# Redesigning a minibinder for a bacterial DUF3221 protein

The target was a bacterial DUF3221 domain-containing protein.

Target sequence: MIPVFALCLLAACSARKEATRPLTPGVEVVQCTLASNREFVGVLFRTTGPERYDPERMEAYLIDEATGEKYPVVRLQRIGRIAEFTTPGEKGVHHVMFRNREGKLKVGSYVTVVIGPGRQERVLIGE

Starting binder: ETGSEVLKKSPDPDLRAIGFILELAKRIGNKKKILKIFKKLAKQFKKEIKNGKSENKKYYKKLWKVSKDDIKEKYPEEYEEIADLFKDN

Modelled complex:
Amino acid sequence: MIPVFALCLLAACSARKEATRPLTPGVEVVQCTLASNREFVGVLFRTTGPERYDPERMEAYLIDEATGEKYPVVRLQRIGRIAEFTTPGEKGVHHVMFRNREGKLKVGSYVTVVIGPGRQERVLIGE
Amino acid sequence: ETGSEVLKKSPDPDLRAIGFILELAKRIGNKKKILKIFKKLAKQFKKEIKNGKSENKKYYKKLWKVSKDDIKEKYPEEYEEIADLFKDN
């Protein structure tokens, strides 16, 4: 008797998967990870609209929600822009990497992710 | 030890960043990006050796040492080109 009621509660928890769908700003963050030595924050994301992401033209940054500070995309000196985006127009999951100046962002920080016209608030930085 | 872990130990911030990017590319299974990273690293290694810059030589060589068997297995058509670029002759 009691186990049947508990199973109904577990089914209600499973319905939460629908609530994880993106809040339509053109980007859905899949994962946000602090890199080793706290130097970088890596973001994995999907595009949720017909926008074509062009790393040559699009501005991207993180906003630390506790302080309002902005953190820019990493620019590499040796190998060009391979660190910033996957191939423009490619379907699936993309990546972008941000410089964590002075290591201020930490695991547990909340950021707003801005990628061109796409924006997602309350993104949790994990390991 | 993986190729990304080797790069992350470099004193060069560009190589550390590329190590993390390689890790992200592997996490999402982007074979095209993984190959592009290795080709660019091999070309950069060749360029640095020709220009008398050898600061990162040990990291490029170690990267190739730990990665070559996996690349040969997964990308046999690209393996010989990449391997030739990692030679320091």
């Amino acid at each position: 008797m009691i186990p049947v009621f508990a199973l109904c509660l577990l089914a209600a928890c499973s319905a939460r998967k629908e609530a994880t769908r993106p809040l339509t700003p053109g980007v859905e963050v899949v994962q946000c990870t602090l890199a080793s030595n706290r130097e970088f924050v890596g973001v994995l994301f999907r595009t949720t609209g017909p926008e074509r992401y062009d790393p040559e033209r699009m501005e991207a940054y993180l906003i630390d929600e506790a302080t309002g500070e902005k953190y820019p995309v990493v620019r590499l000196q040796r190998i060009g822009r391979i660190a910033e985006f996957t191939t423009p127009g490619e379907k699936g999951v993309h990546h972008v990497m941000f410089r964590n100046r002075e290591g201020k962002l930490k695991v547990g920080s909340y950021v707003t992710v801005v990628i061109g016209p796409g924006r997602q608030e309350r993104v949790l930085i994990g390991e | 030890e993986t190729g990304s872990e080797v790069l992350k130990k470099s004193p060069d911030p560009d190589l550390r960043a590329i190590g993390f990017i390689l890790e992200l590319a592997k996490r999402i299974g982007n074979k095209k990006k993984i190959l592009k990273i290795f080709k660019k690293l091999a070309k950069q290694f060749k360029k640095e050796i020709k220009n008398g810059k050898s600061e990162n030589k040990k990291y490029y060589k170690k990267l190739w040492k730990v990665s070559k068997d996996d690349i040969k297995e997964k990308y046999p058509e690209e393996y010989e080109e990449i391997a030739d670029l990692f030679k320091d002759n």

All structures and outcomes here were computed, and none was confirmed by experiment.

Trial 1. The predicted binding outcome for E1Q+K8Q+Q44D, compared with the starting binder, was a gain. In the binder's third helix, Q44 had rested against target I79, whereas D44 formed a salt bridge with target R78. Position 1 made no steady contact and position 8 only grazed the target, so the new charge pair was the likeliest contributor, though it was not tested alone. This variant became the parent sequence.

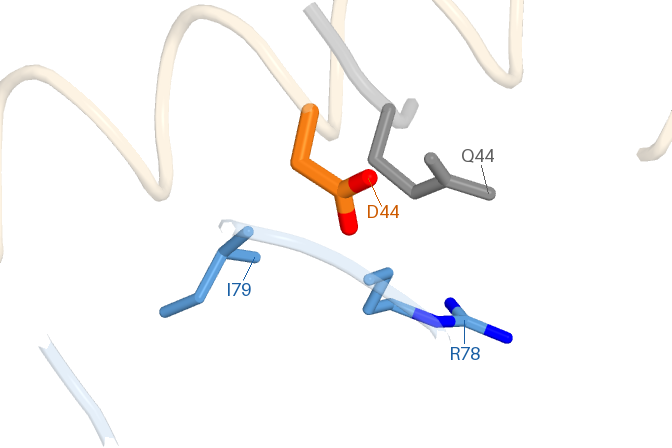
Q44D beside target R78 and I79, with the old side chain in gray, the new one in orange and target residues in blue. The close-ups each come from a single predicted structure, whose polar contacts are dashed; some don't hold up in repeat predictions, and the text doesn't count them.

Trial 2. Introduced into the parent sequence, D12K+P13R+R27N gave a far lower predicted affinity. Binder D12 had paired with target R78, and binder R27 had hydrogen-bonded to target T33 and the E127 backbone. The variant could not be placed reliably, but two new positive charges near a target arginine were plausibly unfavorable, as was shortening R27. The parent sequence was kept.

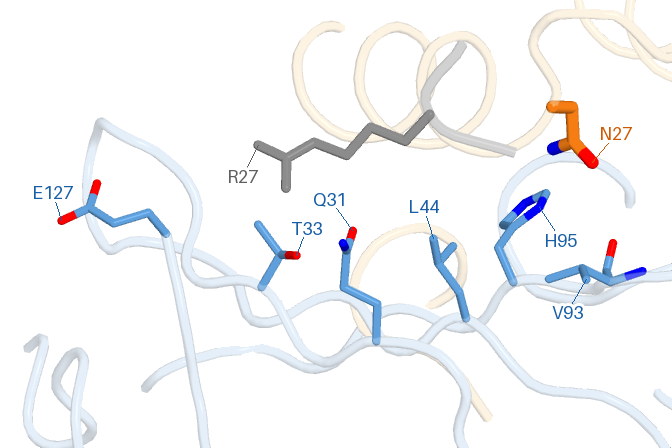
R27N, with the variant laid onto the earlier design's pose, near target Q31, T33 and E127.

Trial 3. The thing to know about I21L+S54P+D88E is that it strengthened the modelled interaction. Only position 21, in the binder's second helix, touched the target. Leucine kept isoleucine's contacts with target H95 and M97 and traded A83 for I82, while binder L24 also reached M97. Moving the side chain's branch point outward may have improved the fit. All three replacements were carried forward.

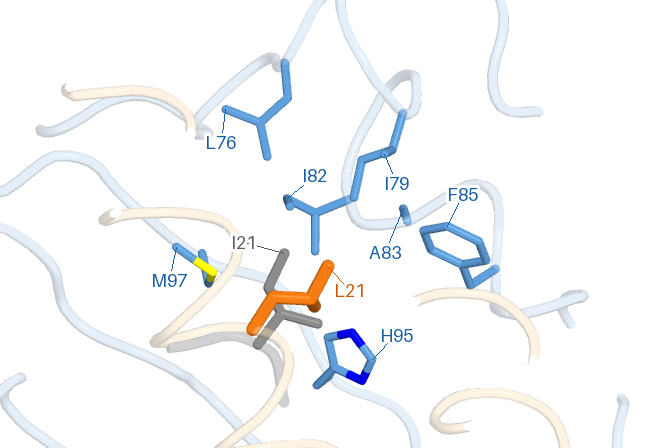
I21L among target I82, A83, H95 and M97.

Trial 4. The D14E+K33I+W64I variant showed essentially unchanged predicted binding. Binder E14 exchanged a salt bridge to target R78 for hydrogen bonds to the backbone of Q77 and R78. Binder I33 lost lysine's hydrogen bond to the target F85 backbone and only brushed H95, while position 64 stayed out of contact. Either the lost contacts mattered little or the new ones offset them. The parent sequence stayed.

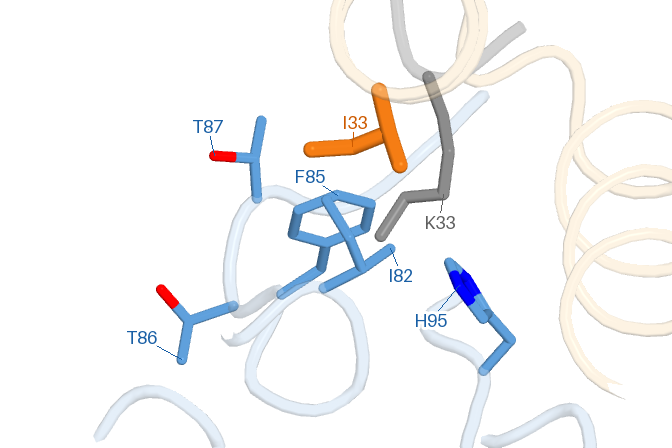
K33I near target I82, F85 and H95.

Trial 5. Carrying L15F+L21Y+K33R, the binder was predicted to bind far worse than the parent sequence. Its Y21 and R33 both hydrogen-bonded to target H95, and R33 paired with E90, so the new contacts alone did not explain the loss. Binder F20, however, lost touch with target T33 and L34, suggesting that the bulky tyrosine may have shifted the helix. Nothing was carried forward.

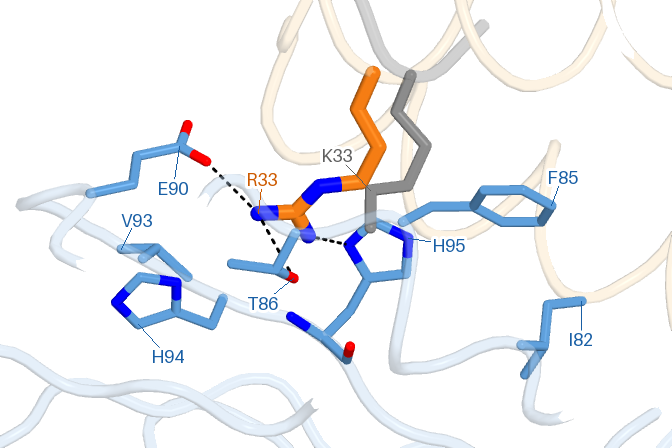
K33R near target F85, T86, E90 and H95.

Trial 6. For F20Y+L21N+L24T, the computed outcome against the parent sequence was a large loss. Binder F20 had spread across target T33 to A35, F40 to G42 and M97; tyrosine reached H95 but gave up much of that patch, including F40. Binder N21 and T24 both lost target M97. Making the helix face more polar probably undermined its hydrophobic packing, and the variant was dropped.

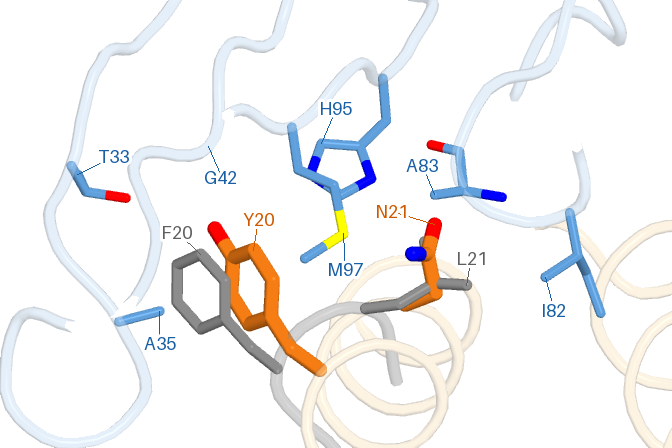
F20Y and L21N with target A35, G42, A83, H95 and M97.

Trial 7. Once in the binder, Q8K+L21I+K33I sharply reduced the expected affinity. Binder I21 touched the same target residues as leucine, but L24 lost target M97 and I33 made no steady contact. Because K33I had been tolerated in trial 4, the return to isoleucine at 21 was a reasonable suspect, although the combination could have been responsible. The parent sequence remained.

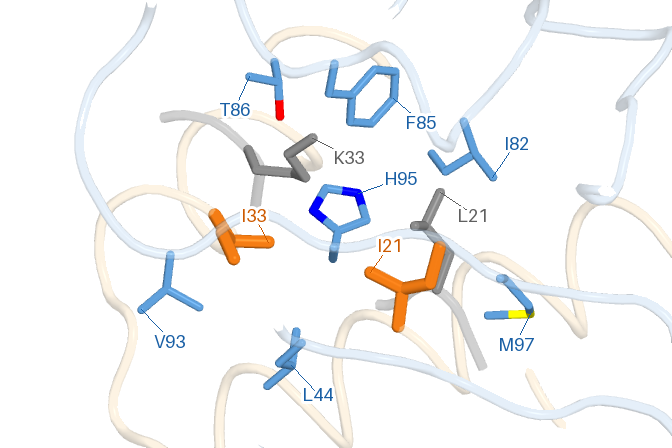
L21I and K33I with target I82, F85, H95 and M97.

Trial 8. The main point about A17R+L21I+D44Y is that it greatly weakened the predicted interaction. Binder A17 had sat against target F40 and L76, and arginine put a long, charged chain among those hydrophobic residues, reaching V74 and M97 too. Binder Y44 swapped the salt bridge with target R78 for a hydrogen bond, and binder E48 lost its own bridge to R78. Either change, or the return of I21, could have hurt. None was kept.

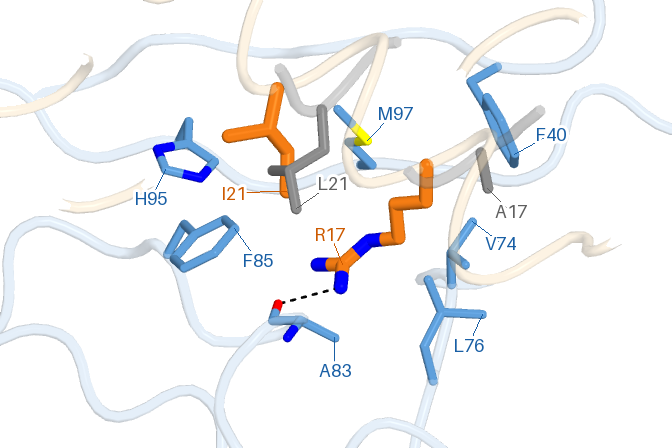
A17R and L21I among target F40, V74, L76, H95 and M97.

Trial 9. The D14N+R16N+L21I variant showed far poorer modelled binding. In the parent sequence, D14 had formed a salt bridge with target R78, and R16 another with target E39. Neutral asparagines could supply neither charge, which may have compounded the change at 21. No trustworthy complex emerged to check that idea, and the variant was set aside.

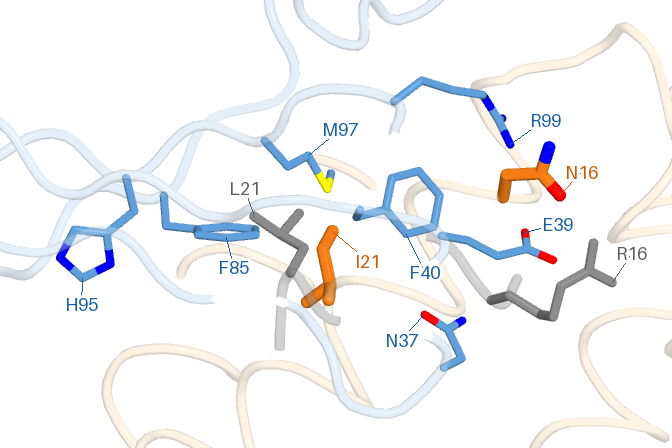
L21I and R16N with target E39, F40, H95 and M97.

Trial 10. With F20L+L21F+N56K, the binder was expected to bind far worse than the parent sequence. Its placement was uncertain, so only the old contacts offered clues. The swap took the aromatic ring away from the broad patch around target F40 and put one where leucine had fitted against target I82, H95 and M97. Binder K56 also added positive charge near target R78. The parent sequence stood.

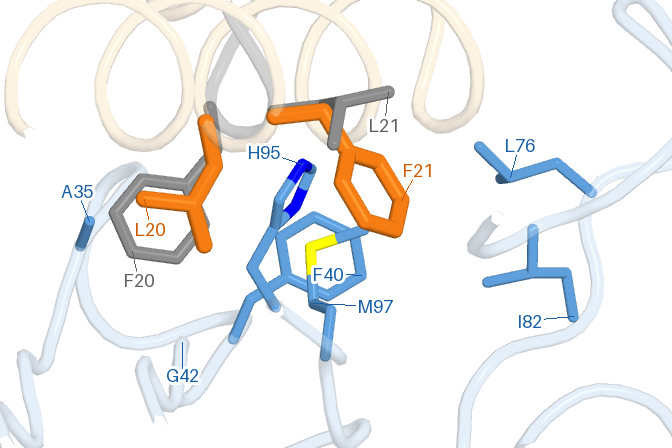
F20L and L21F with target A35, F40, I82, H95 and M97.

Trial 11. The predicted result of R16N+A17W+K36I, relative to the parent sequence, was a large loss. Binder N16 removed the charge that had paired with target E39, and tryptophan was probably too large for alanine's place beside target F40 and L76. Binder K36 had made no steady contact. Without a reliable structure these remained inferences, and the replacements were discarded.

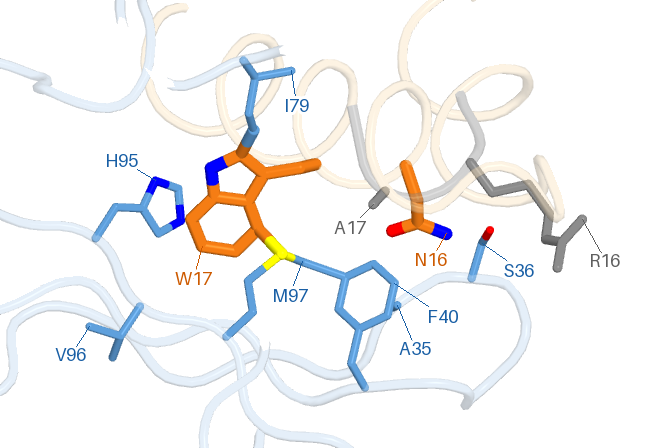
A17W and R16N near target A35, S36, F40 and M97.

Trial 12. Introduced together, R27A+K33R+D44L gave a severely compromised computed affinity. Binder A27 lost arginine's hydrogen bonds to target T33 and E127, R33 lacked lysine's bond to the target F85 backbone, and L44 merely skimmed target R78. Removing polar links at separate parts of the interface, with nothing new in return, probably accounted for the drop. The parent sequence was retained.

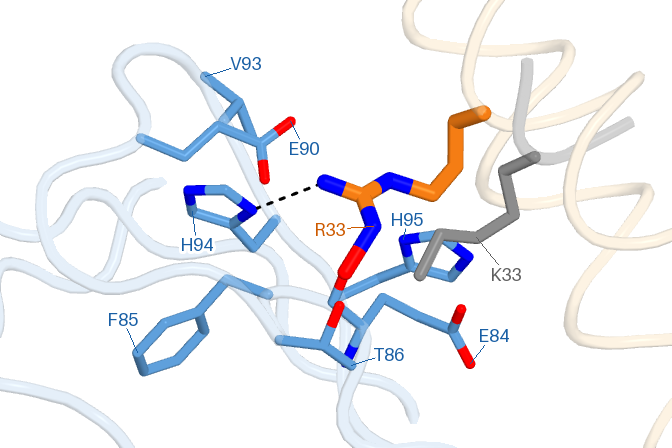
K33R beside target E84, F85 and H95.

Trial 13. What matters about R16K+A17L+I28T is that it greatly weakened predicted binding. Binder K16 kept a positive charge, but L17 added bulk where alanine had met target F40 and L76. Binder T28 offered less hydrophobic surface than the isoleucine that had lain against target L44 and V93. The bound arrangement was too uncertain to separate these possibilities, and the variant went no further.

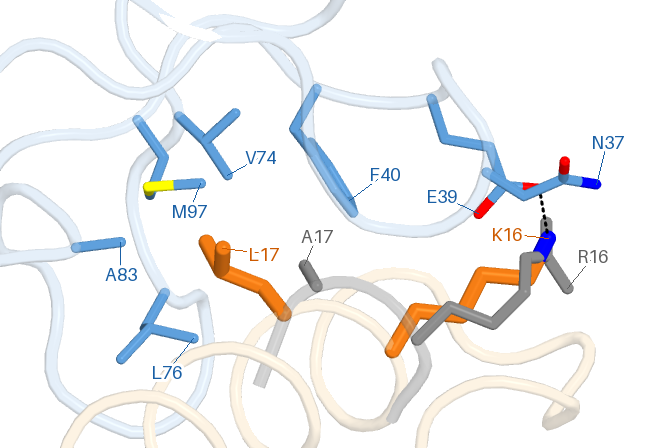
A17L and R16K with target E39, F40, V74 and L76.

Trial 14. The F20L+I37K+D44K variant showed much poorer predicted binding. Leucine again replaced the binder's widely engaged F20 ring, and K44 reversed the charge that had attracted target R78. Binder I37 had no steady contact in this parent sequence. Reduced packing and charge repulsion were both plausible, though the variant had no dependable position on the target. It was not adopted.

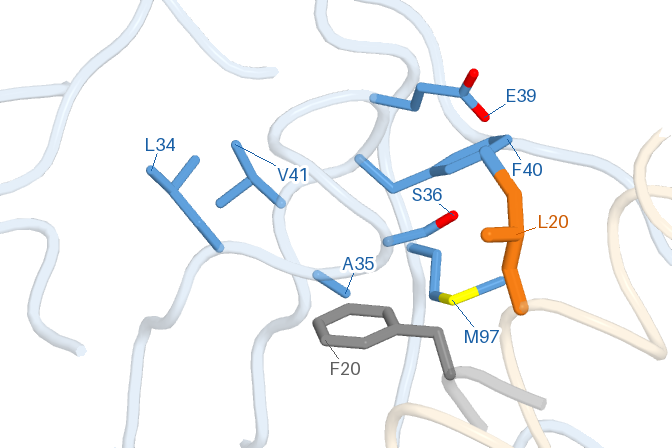
F20L among target L34, A35, F40, V41 and M97.

Trial 15. Carrying G3F+A25L+K74S, the binder was predicted to bind better than the parent sequence. Its A25 had made no steady contact, whereas the longer leucine reached target H95. Binder I28 also gained contact with target G89 and a backbone-to-backbone hydrogen bond with E90, although binder K33 let go of target F85 and H95 and binder D14 lost its salt bridge. Positions 3 and 74 stayed outside the interface, making L25 the likeliest, if unproven, contributor. This became the parent sequence.

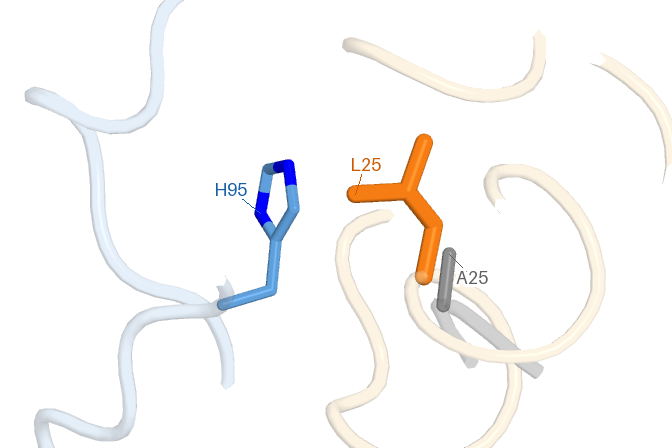
A25L beside target H95.

Trial 16. The modelled outcome for L15I+F20M+R27Q, set against the new parent sequence, was a large loss. Binder M20 held on to target A35, F40 and M97 but covered less than the flat phenylalanine ring. Binder Q27 kept a hydrogen bond to target Q31 while losing T33 and L44, and I15 scarcely reached target R78. Contact thinned at all three positions, so none could be singled out. The parent sequence stayed.

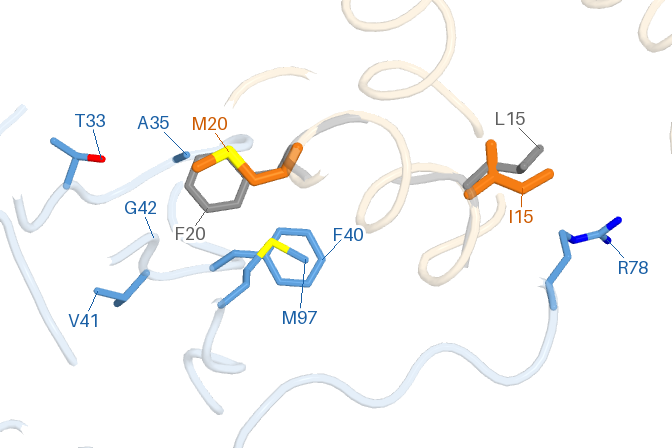
F20M and L15I with target T33, A35, F40, R78 and M97.

Trial 17. Placed in the binder, P13T+A17G+L21E left the predicted affinity about the same. Binder G17 only brushed target F40 and L76, while E21 lay against target I82, H95 and M97 and hydrogen-bonded to H95. Glutamate's methylene groups may have stood in for part of leucine, so position 21 did not strictly require a hydrophobic residue in this combination. The parent sequence was kept.

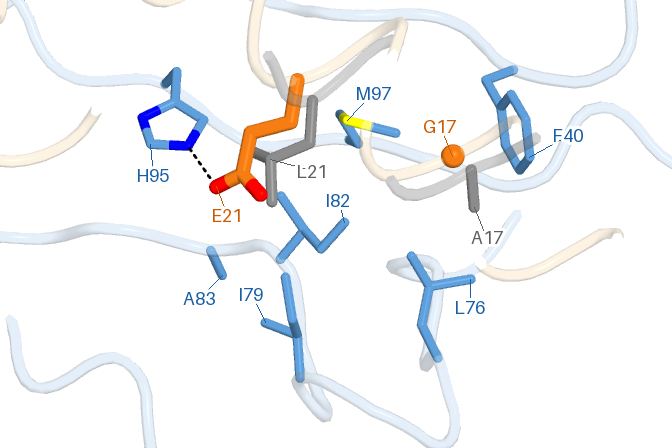
L21E and A17G among target F40, L76, I82, H95 and M97.

Trial 18. The thing to note about R16M+I18F+L25K is that it greatly weakened the computed interaction. Binder M16 still touched target E39 but could not form a salt bridge, and F18 lost most of isoleucine's contact with target R78 and I79. Binder K25 gained a salt bridge to target E84 and a hydrogen bond to H95, yet binder L21 lost target A83 and M97. The new polar bonds apparently did not repay those losses, and the variant was dropped.

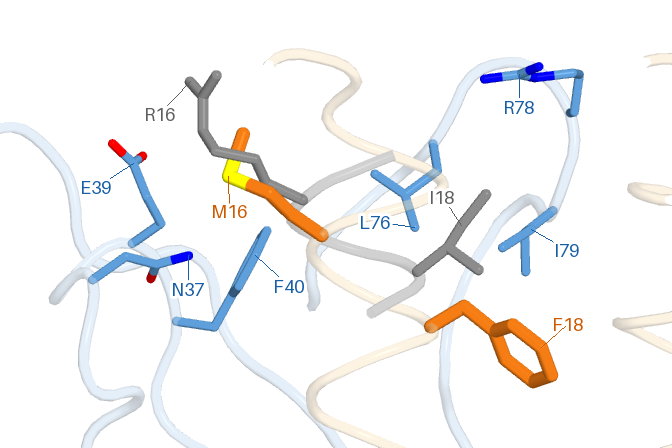
R16M and I18F with target E39, F40, R78 and I79.

The best design came from trial 15, and its predicted binding was far better than that of the starting binder. It combined E1Q+K8Q+Q44D, I21L+S54P+D88E and G3F+A25L+K74S, and its interface was modelled with confidence.

Final sequence: QTFSEVLQKSPDPDLRAIGFLLELLKRIGNKKKILKIFKKLAKDFKKEIKNGKPENKKYYKKLWKVSKDDIKESYPEEYEEIADLFKEN

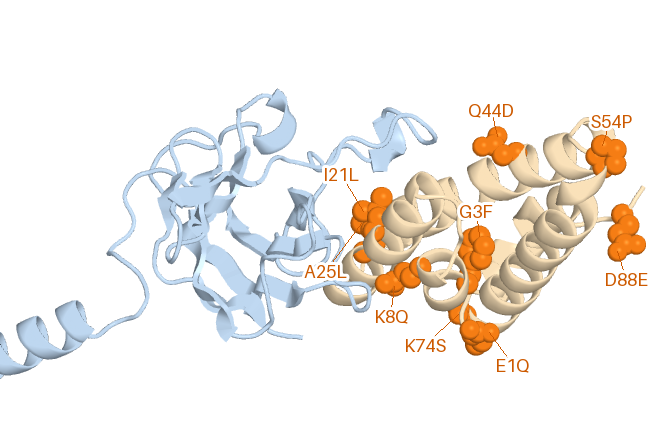
The whole final complex, with the target in pale blue, the binder in pale orange and side chains that differ from the start as orange spheres.

For this target, the predictions favored a largely hydrophobic face on the binder's second helix. That meant phenylalanine at 20 across the patch around target A35, F40 and M97, leucines at 21, 24 and 25 around target L44, H95 and M97, and isoleucine at 28 beside target V93. Position 17 appeared to need a small side chain, alanine or glycine. Position 21 also tolerated glutamate in a variant that carried G17.

Around that core, they favored complementary charges and hydrogen bonds: binder R16 for target E39, binder R27 for target Q31 and T33, and acidic residues such as binder D12 near target R78. Binder D44 arrived with a gain, although its salt bridge was not among the final contacts. Binder I18, I37, K36 and K40 supplied aliphatic surface for target I79 and I82, while binder N30 and K33 hydrogen-bonded to the target backbone.

The predictions disfavored variants that enlarged position 17, replaced F20, R16 or R27, put an aromatic residue or isoleucine at 21, or added positive charge near target R78. Each of those replacements came with others, so they are patterns to avoid and not isolated causes. Extra salt bridges and hydrogen bonds did not ensure better predicted binding, especially when the packing of F20 or L21 was disturbed.